A binder for this site has to grip a surface made mostly of loops, where charged and polar side chains lie among a few greasy and aromatic ones. Burying the greasy groups is favorable, but any polar group covered along with them needs a partner to replace the water it loses. The target is a dinitrogenase iron-molybdenum cofactor biosynthesis domain-containing protein from Methanosarcina, and the binder is an 86-residue miniprotein. All structures and binding outcomes here come from a model, and none is measured.

Target sequence: MDTECTILNEVAKQSSETFKVAVTSKNGKLVDQHFGQTTDFMIFEITGGDYKFLETRSTKKYCNGGNELNNGYHRRKEAIETISDCDALLSMKIGLGAQKKLGEFGIDCVEYCYTVERGLKYLQIMRSKKSEKN

Starting binder: QRILKKELKMTLEANGNKVDAKLSAYRDEDDGEIYDYVELELTHKGEYHSFYAIEENYDALREVLEDILGDEEAVEIIMEAIKSLQ

Predicted structure:
Amino acid sequence: MDTECTILNEVAKQSSETFKVAVTSKNGKLVDQHFGQTTDFMIFEITGGDYKFLETRSTKKYCNGGNELNNGYHRRKEAIETISDCDALLSMKIGLGAQKKLGEFGIDCVEYCYTVERGLKYLQIMRSKKSEKN
Amino acid sequence: QRILKKELKMTLEANGNKVDAKLSAYRDEDDGEIYDYVELELTHKGEYHSFYAIEENYDALREVLEDILGDEEAVEIIMEAIKSLQ
Repeated sequence: MDTECTILNEVAKQSSETFKVAVTSKNGKLVDQHFGQTTDFMIFEITGGDYKFLETRSTKKYCNGGNELNNGYHRRKEAIETISDCDALLSMKIGLGAQKKLGEFGIDCVEYCYTVERGLKYLQIMRSKKSEKN
Repeated sequence: QRILKKELKMTLEANGNKVDAKLSAYRDEDDGEIYDYVELELTHKGEYHSFYAIEENYDALREVLEDILGDEEAVEIIMEAIKSLQ
């Protein structure tokens, strides 16, 4: 009964329940990329008990045409901007500096090295527990 | 900026289908941190798949490869090759 058929409070809570997850994966099967080195992010949307793939986003490769070829700060900045609308990041490795910066943008960082499917389910469960804690 | 350390190419069969695999061991750097991994690229039934492998994800990678190839022996051969390049 209190699960979701209801009042504005549940709708307000549910309006944040649809959330975007960026996943660093080469093909959507395994979470196998490092946040600091990947050029692509797979974007998923979680709604209630389901998830769906939305799109793949690529960071700008300014090392080919820009002047910031060897600066990890600029690569991290571009990566964060690429996923700035996401609520969470699921990645095999996320450097501590990147985790702090992503947290400043409200992005929950999850280091994960199993399948994408399990990772998305894990994240859904963890965010549900966080929401119940009040 | 990543450094290729070793490379291995192999061809094998999985359930009667050809599998071409290329394994590349890299050393890479991010924000002053050094890390090593193996990139696995394989072609099976005309489909390309690629993965980064580190010891922490070997079990997950094995599971995914079993789903792709449907042949535990082929998967184990690939996993042993990955381990040999670490």

The binder presents strands 2 to 4, nearby loops and helix 1 to the target. Each variant makes two replacements in the running best, which is initially the starting binder, so an outcome belongs to the pair.

## Variant 1: E56R+I68L

The binder's Glu56, in a loop, grazes the target's Cys113, and Ile68 on helix 1 grazes the target's Lys29. The prediction for E56R+I68L places it below the running best. Arg56 only brushes the target's Met92 and Cys113, Leu68 finds no lasting partner, and some packing on the target's His34 and Gly36 disappears. The new side chains seem to offer little in return.

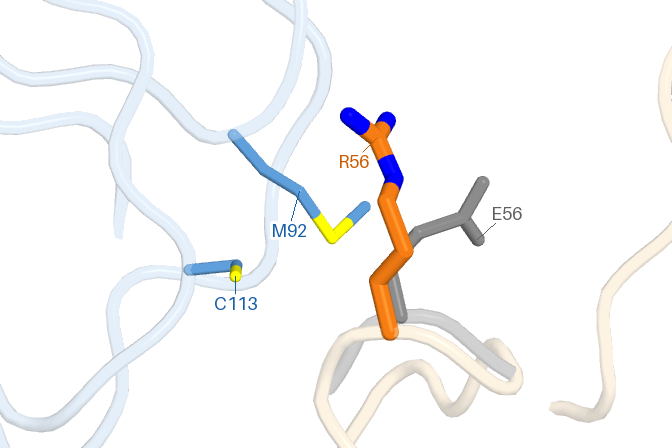
E56R near the target's Met92 and Cys113, with the old side chain gray, the new one orange and target residues blue. In every panel, a dashed line is a polar contact in that particular model; the description keeps to bonds found in a majority of the models.

## Variant 2: S50R+F51Y

On strand 4, Ser50 touches the target's Lys26 and makes a backbone hydrogen bond to its Asn27, while Phe51 rests on its Leu30. The S50R+F51Y variant shows sharply reduced predicted binding. The model cannot place it reliably. A long cation beside a lysine, or a hydroxyl pushed toward a leucine, could be responsible.

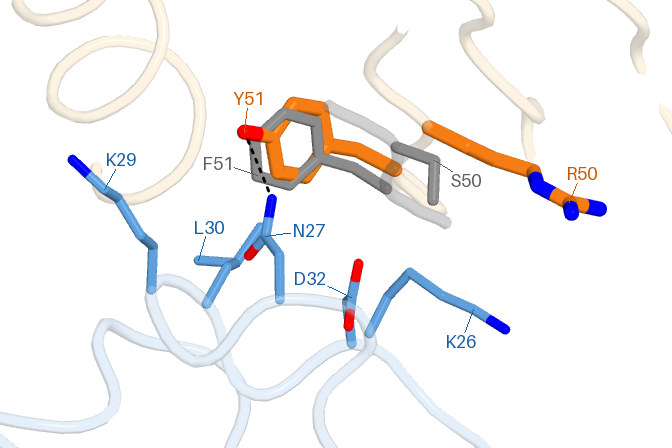
S50R and F51Y with the target's Lys26, Asn27 and Leu30.

## Variant 3: D31N+E63Y

Both old residues form salt bridges, loop residue Asp31 with the target's Arg76 and Glu63 on helix 1 with its Arg118. Owing to D31N+E63Y, the modelled complex weakens. Asn31 only skims Arg76, and Tyr63 lies against the target's Thr115. Giving up two charge pairs at once probably costs more than the ring recovers.

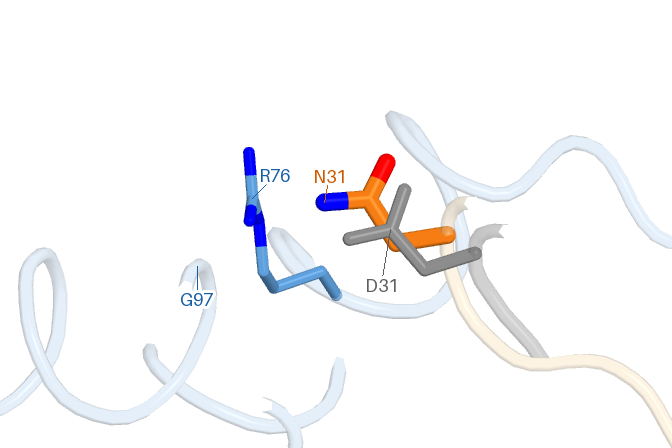
D31N with the target's Arg76 and Gly97.

## Variant 4: A60S+E63Q

Ala60 on helix 1 sits against the target's Tyr114, near the bridge from Glu63 to the target's Arg118. Carrying A60S+E63Q, the binder is predicted to bind less well than the running best. Ser60 keeps its contact, but neutral Gln63 holds nothing, and strand 2 loses its backbone hydrogen bond to the target's Gln37. Either loss may contribute.

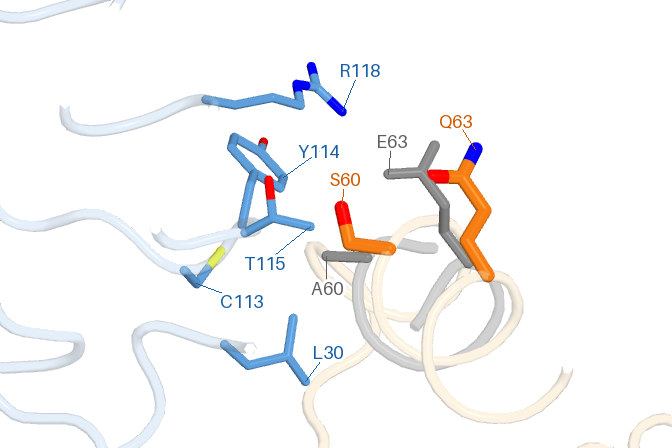
A60S and E63Q with the target's Tyr114, Thr115 and Arg118.

## Variant 5: D31W+I54F

Two loop residues become aromatic: Asp31, paired with the target's Arg76, and Ile54, which leans on its Met92. Modelling ranks D31W+I54F below the running best. Trp31 spreads over the target's Phe35, Arg76, Ile80, Gly97 and Ala98, and Phe54 reaches its His34 as well as Met92. However, the Arg76 bridge and the backbone bond to the target's Gln37 are gone. Wider contact apparently does not make up for these polar pairings.

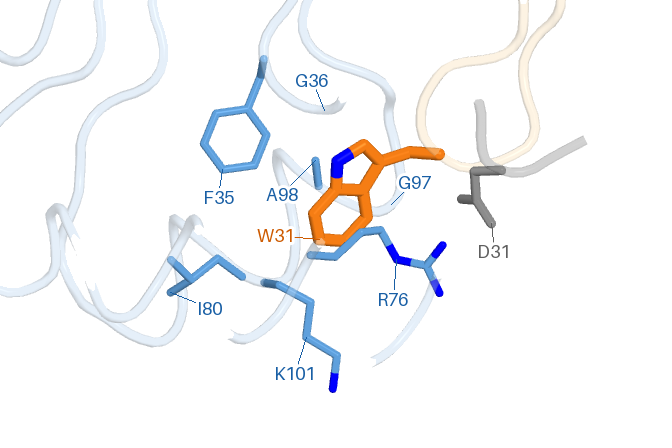
D31W with the target's Phe35, Arg76, Ile80, Gly97 and Ala98.

## Variant 6: Y35W+Y52W

Tyr35 on strand 3 rests on the target's His34. Tyr52 on strand 4 lies across the target's Lys26, Asp32 and Gln33, with a backbone hydrogen bond to Asp32. The Y35W+Y52W variant shows essentially unchanged predicted binding and is not kept. Trp35 adds the target's Met92, while Trp52 preserves the backbone bond and trades Lys26 for the target's Gln37. Both positions seem to have room for a larger ring.

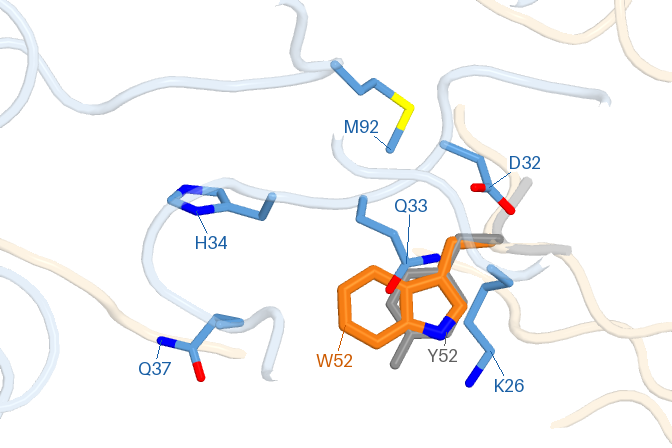
Y52W with the target's Lys26, Asp32, Gln33 and Gln37.

## Variant 7: E29Q+E39L

Glu29 on strand 2 makes the backbone hydrogen bond to the target's Gln37, and Glu39 on strand 3 forms a salt bridge with its Lys26. With E29Q+E39L, the complex is expected to weaken. Gln29 meets the target's Gly66 instead, and Leu39 has no steady partner. New hydrogen bonds elsewhere, including one from the binder's Asp30 to the target's His34, appear not to cover the two losses.

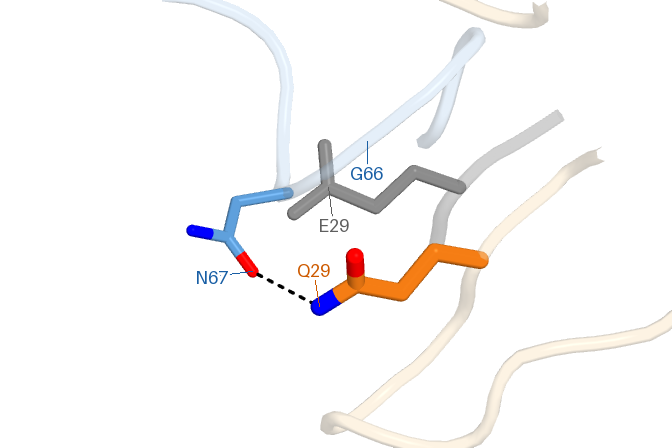
E29Q with the target's Gly66 and Asn67.

## Variant 8: Y37W+N57R

Tyr37 on strand 3 touches the target's His34, and loop residue Asn57 nestles against its Cys113. Carrying Y37W+N57R, the binder is severely impaired in predicted binding. No trustworthy arrangement of the complex emerges. Both side chains grow, so crowding is plausible, as is a poorly accommodated charge at 57.

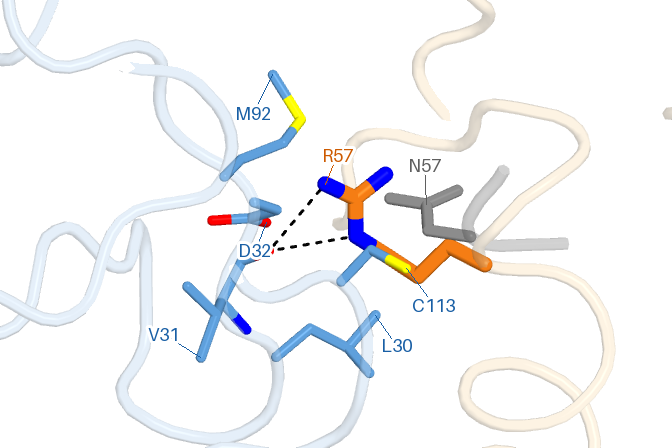
N57R with the target's Asp32, Met92 and Cys113.

## Variant 9: K9S+H49N

Lys9 on strand 1 has no regular contact with the target, and His49 on strand 4 just reaches the target's Lys29. The prediction puts K9S+H49N above the running best, and both replacements are carried forward. Ser9 also stays clear, while Asn49 forms a hydrogen bond with the target's Asn27. Two amides can donate to and accept from each other, making this a likely source of the gain, though H49N is not tested alone.

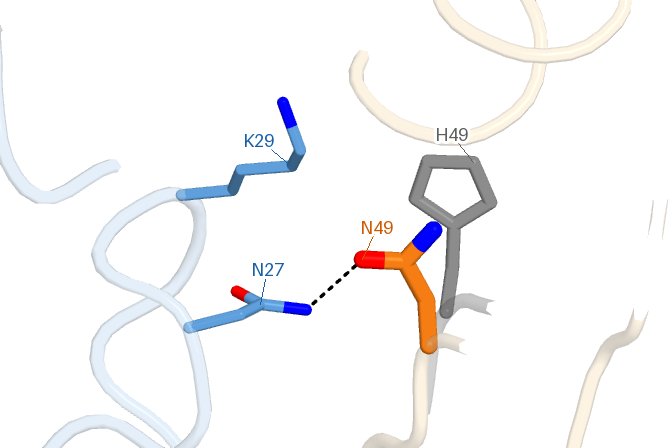
H49N with the target's Asn27 and Lys29.

## Variant 10: D31E+F51W

Asp31 bridges to the target's Arg76, and Phe51 covers its Leu30. The D31E+F51W variant shows greatly reduced computed binding. Glu31 keeps the bridge and adds hydrogen bonds to the backbone of the target's Gly97 and Ala98, and Trp51 still meets Leu30. The binder's Val64 and Ile68, however, come off the target's Lys29. The larger ring may displace helix 1, but the contacts hardly explain so large a drop.

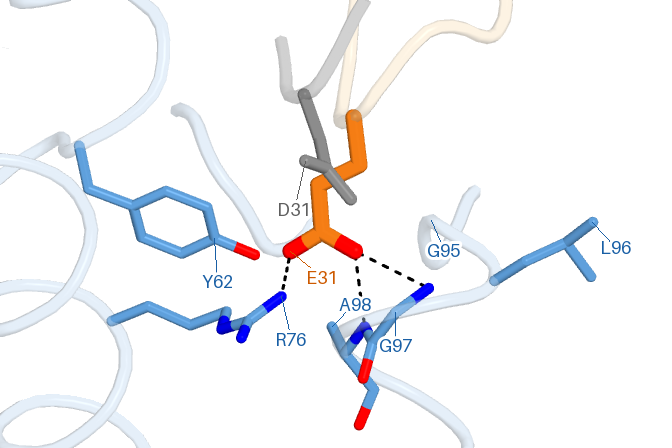
D31E with the target's Arg76, Gly97 and Ala98.

## Variant 11: Y52R+N57E

Tyr52 now lies against the target's Asp32, Gln33 and Met92, retaining its backbone bond, and Asn57 adjoins the target's Cys113. Owing to Y52R+N57E, the predicted complex weakens drastically. The model settles on no dependable placement. Replacing a ring and a neutral amide with flexible, charged side chains may demand too much loss of water.

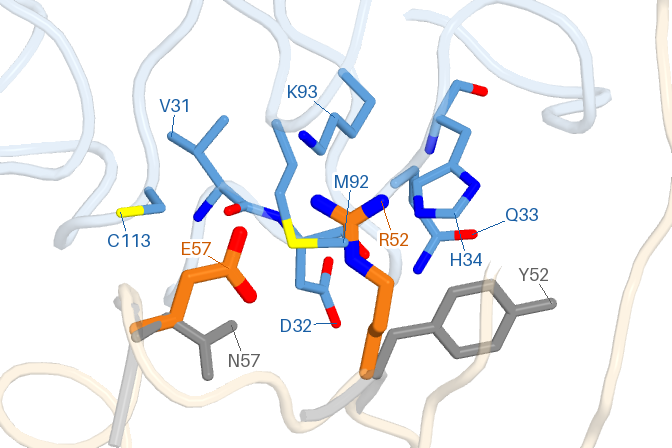
Y52R and N57E, with the variant laid onto the earlier design's pose, near the target's Asp32, Gln33, Met92 and Cys113.

## Variant 12: D31V+F51I

Branched aliphatic residues replace Asp31, the partner of the target's Arg76, and Phe51, which sits on its Leu30. Carrying D31V+F51I, the binder falls behind the running best in predicted binding. Val31 touches Arg76 but cannot pair with its charge, and Ile51 meets the target's Asp32 instead of Leu30. Both are probably poorer chemical matches, and the bond from Asn49 to the target's Asn27 also breaks.

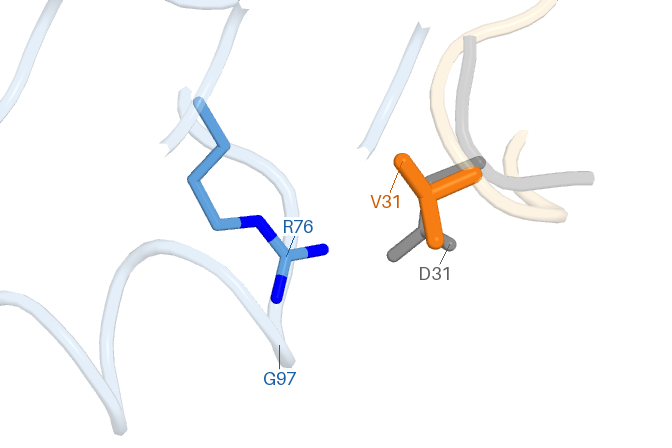
D31V with the target's Arg76 and Gly97.

## Variant 13: D28I+E56F

Asp28 on strand 2 rests against the target's Gln37, while Glu56 lightly touches its Cys113. Modelling places D28I+E56F far below the running best. The binder shifts, with Phe56 on the target's Leu30 and Ile28 unengaged, and it loses the Gln37 backbone bond and the Arg76 bridge. The new ring may favor a greasy patch at the expense of the original alignment.

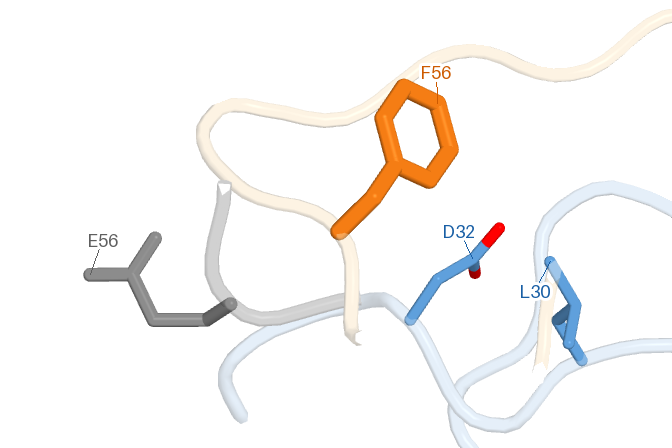
E56F, with the old binder laid onto the new pose, near the target's Leu30 and Asp32.

## Variant 14: E29P+E33D

Glu29 supplies the backbone bond to the target's Gln37, and Glu33 on strand 3 skims its Gly95 and Leu96. The E29P+E33D variant shows much weaker predicted binding. Pro29 loses that bond and only brushes the target's Cys63, while Asp33 barely reaches Gly95. Proline has no backbone NH and fits strands poorly, so it may distort this edge of the binder.

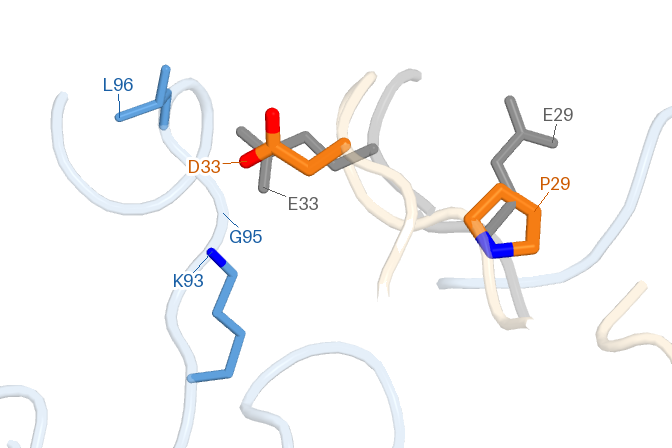
E29P and E33D with the target's Lys93, Gly95 and Leu96.

## Variant 15: A60G+E63R

Ala60 sits against the target's Tyr114, and in the running best Glu63 now makes only glancing contact with its Arg118. Owing to A60G+E63R, the modelled complex strengthens, and this becomes the running best. Gly60 lightly touches the target's Leu30, Tyr114 and Thr115. Arg63 lies along Thr115 despite the like charge of Arg118 nearby, and the binder's Val64 gains contact with Leu30. Removing a methyl group may let helix 1 settle closer, with little bridge left to lose. Tyr63 also reached Thr115 in a less favorable variant, so that contact alone is an incomplete explanation.

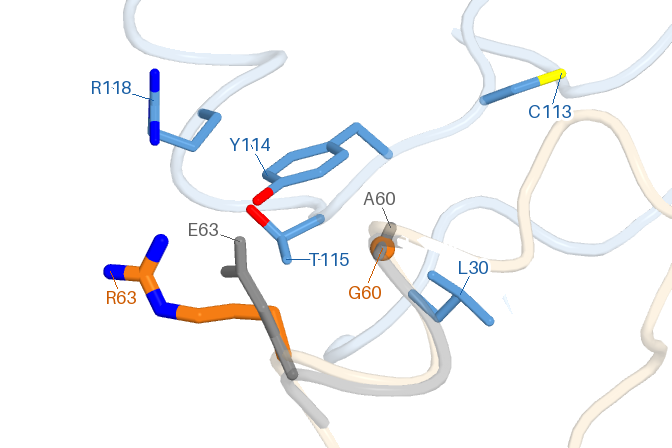
A60G and E63R with the target's Leu30, Tyr114, Thr115 and Arg118.

## Variant 16: I54T+E72K

Ile54 leans on the target's Met92, and Glu72 on helix 2 has no steady target contact. Carrying I54T+E72K, the binder improves in predicted binding, and both replacements are kept. Thr54 still meets Met92 with a smaller branched side chain, and Lys72 remains unengaged. The contacts do not explain the gain.

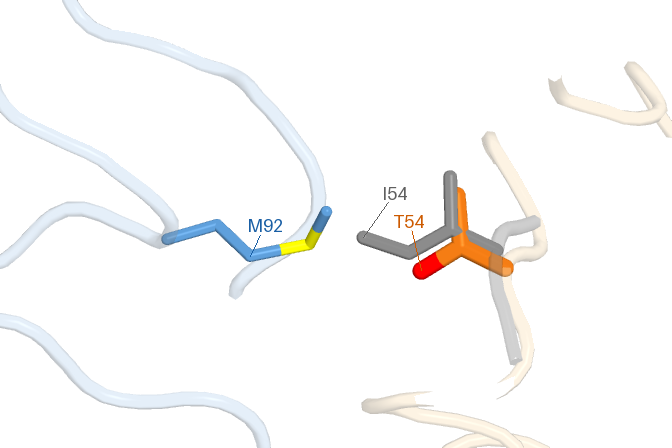
I54T with the target's Met92.

## Variant 17: D59L+I68E

On helix 1, Asp59 touches the target's Tyr114 and Ile68 rests against its Lys29. The prediction leaves D59L+I68E about level with the running best, which stays in place. Leu59 keeps the Tyr114 contact, and Glu68 forms a salt bridge with Lys29. A charge pair competes with water, so it may be worth little more than the packing it replaces.

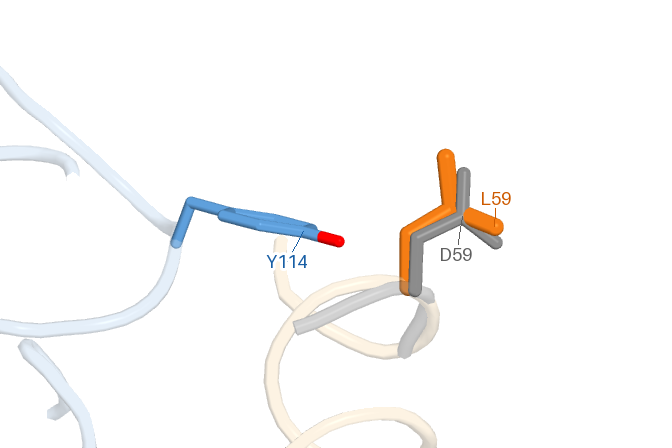
D59L with the target's Tyr114.

## Variant 18: Y35F+N57D

Tyr35 now hydrogen bonds to the target's His34 and lies against both His34 and Met92, while Asn57 touches the target's Met92 and Cys113. The Y35F+N57D variant shows a steep fall in predicted binding. The model finds no reliable way to seat it. Losing the tyrosine hydroxyl may matter, and because aspartate is about the size of asparagine, any trouble at 57 probably comes from charge or hydrogen bonding.

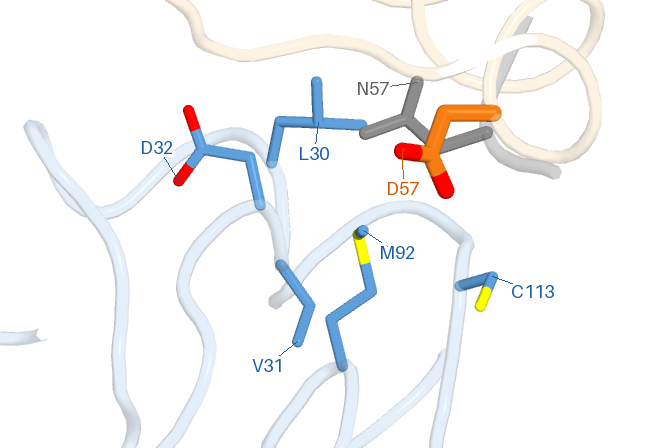
N57D, with the variant laid onto the earlier design's pose, near the target's Asp32, Met92 and Cys113.

## What this target wants

The best design overall is variant 16, which carries K9S+H49N+I54T+A60G+E63R+E72K. It is predicted to bind far better than the start, with a confidently modelled interface.

Final binder: QRILKKELSMTLEANGNKVDAKLSAYRDEDDGEIYDYVELELTHKGEYNSFYATEENYDGLRRVLEDILGDKEAVEIIMEAIKSLQ

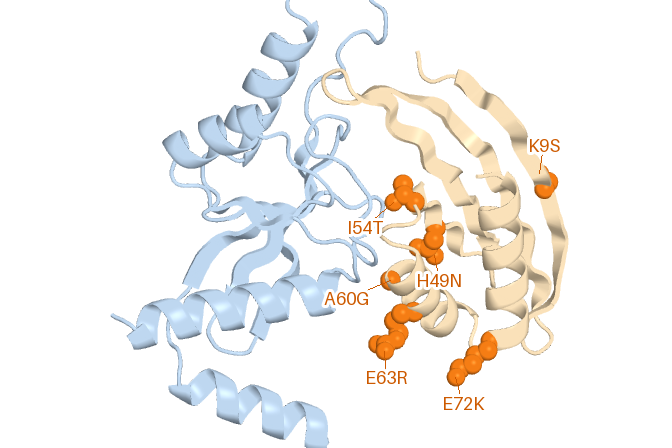
The whole final complex, with the target pale blue, the binder pale orange and side chains that differ from the start as orange spheres.

The predictions favor a binder aligned by backbone hydrogen bonds, from its positions 29, 50 and 52 to the target's Gln37, Asn27 and Asp32. Polar side chains complete the fit: Asn49 bonds to the target's Asn27, Asp30 and Tyr35 to its His34, and Glu39 and Glu33 pair with its Lys26 and Lys93. Every variant that replaces Asp31 fares worse, although its bridge to the target's Arg76 is not among the final contacts.

For packing, the predictions favor phenylalanine at 51, joined by Leu61 and Val64 around the target's Leu30, and aromatic rings at 35 and 52, where tryptophan is tolerated. Modest, neutral Thr54 and Asn57 suit the target's Met92 and Cys113, and Gly60 together with Arg63 suits the stretch around its Tyr114 and Thr115.

They disfavor charge at 57, since arginine, glutamate and aspartate each appear in a variant that cannot be placed, though always with a second replacement. Under the same caution, they argue against proline at 29, arginine at 50 or 52, larger rings at 51, and bulk that adds contact while breaking the polar pairings that align the binder.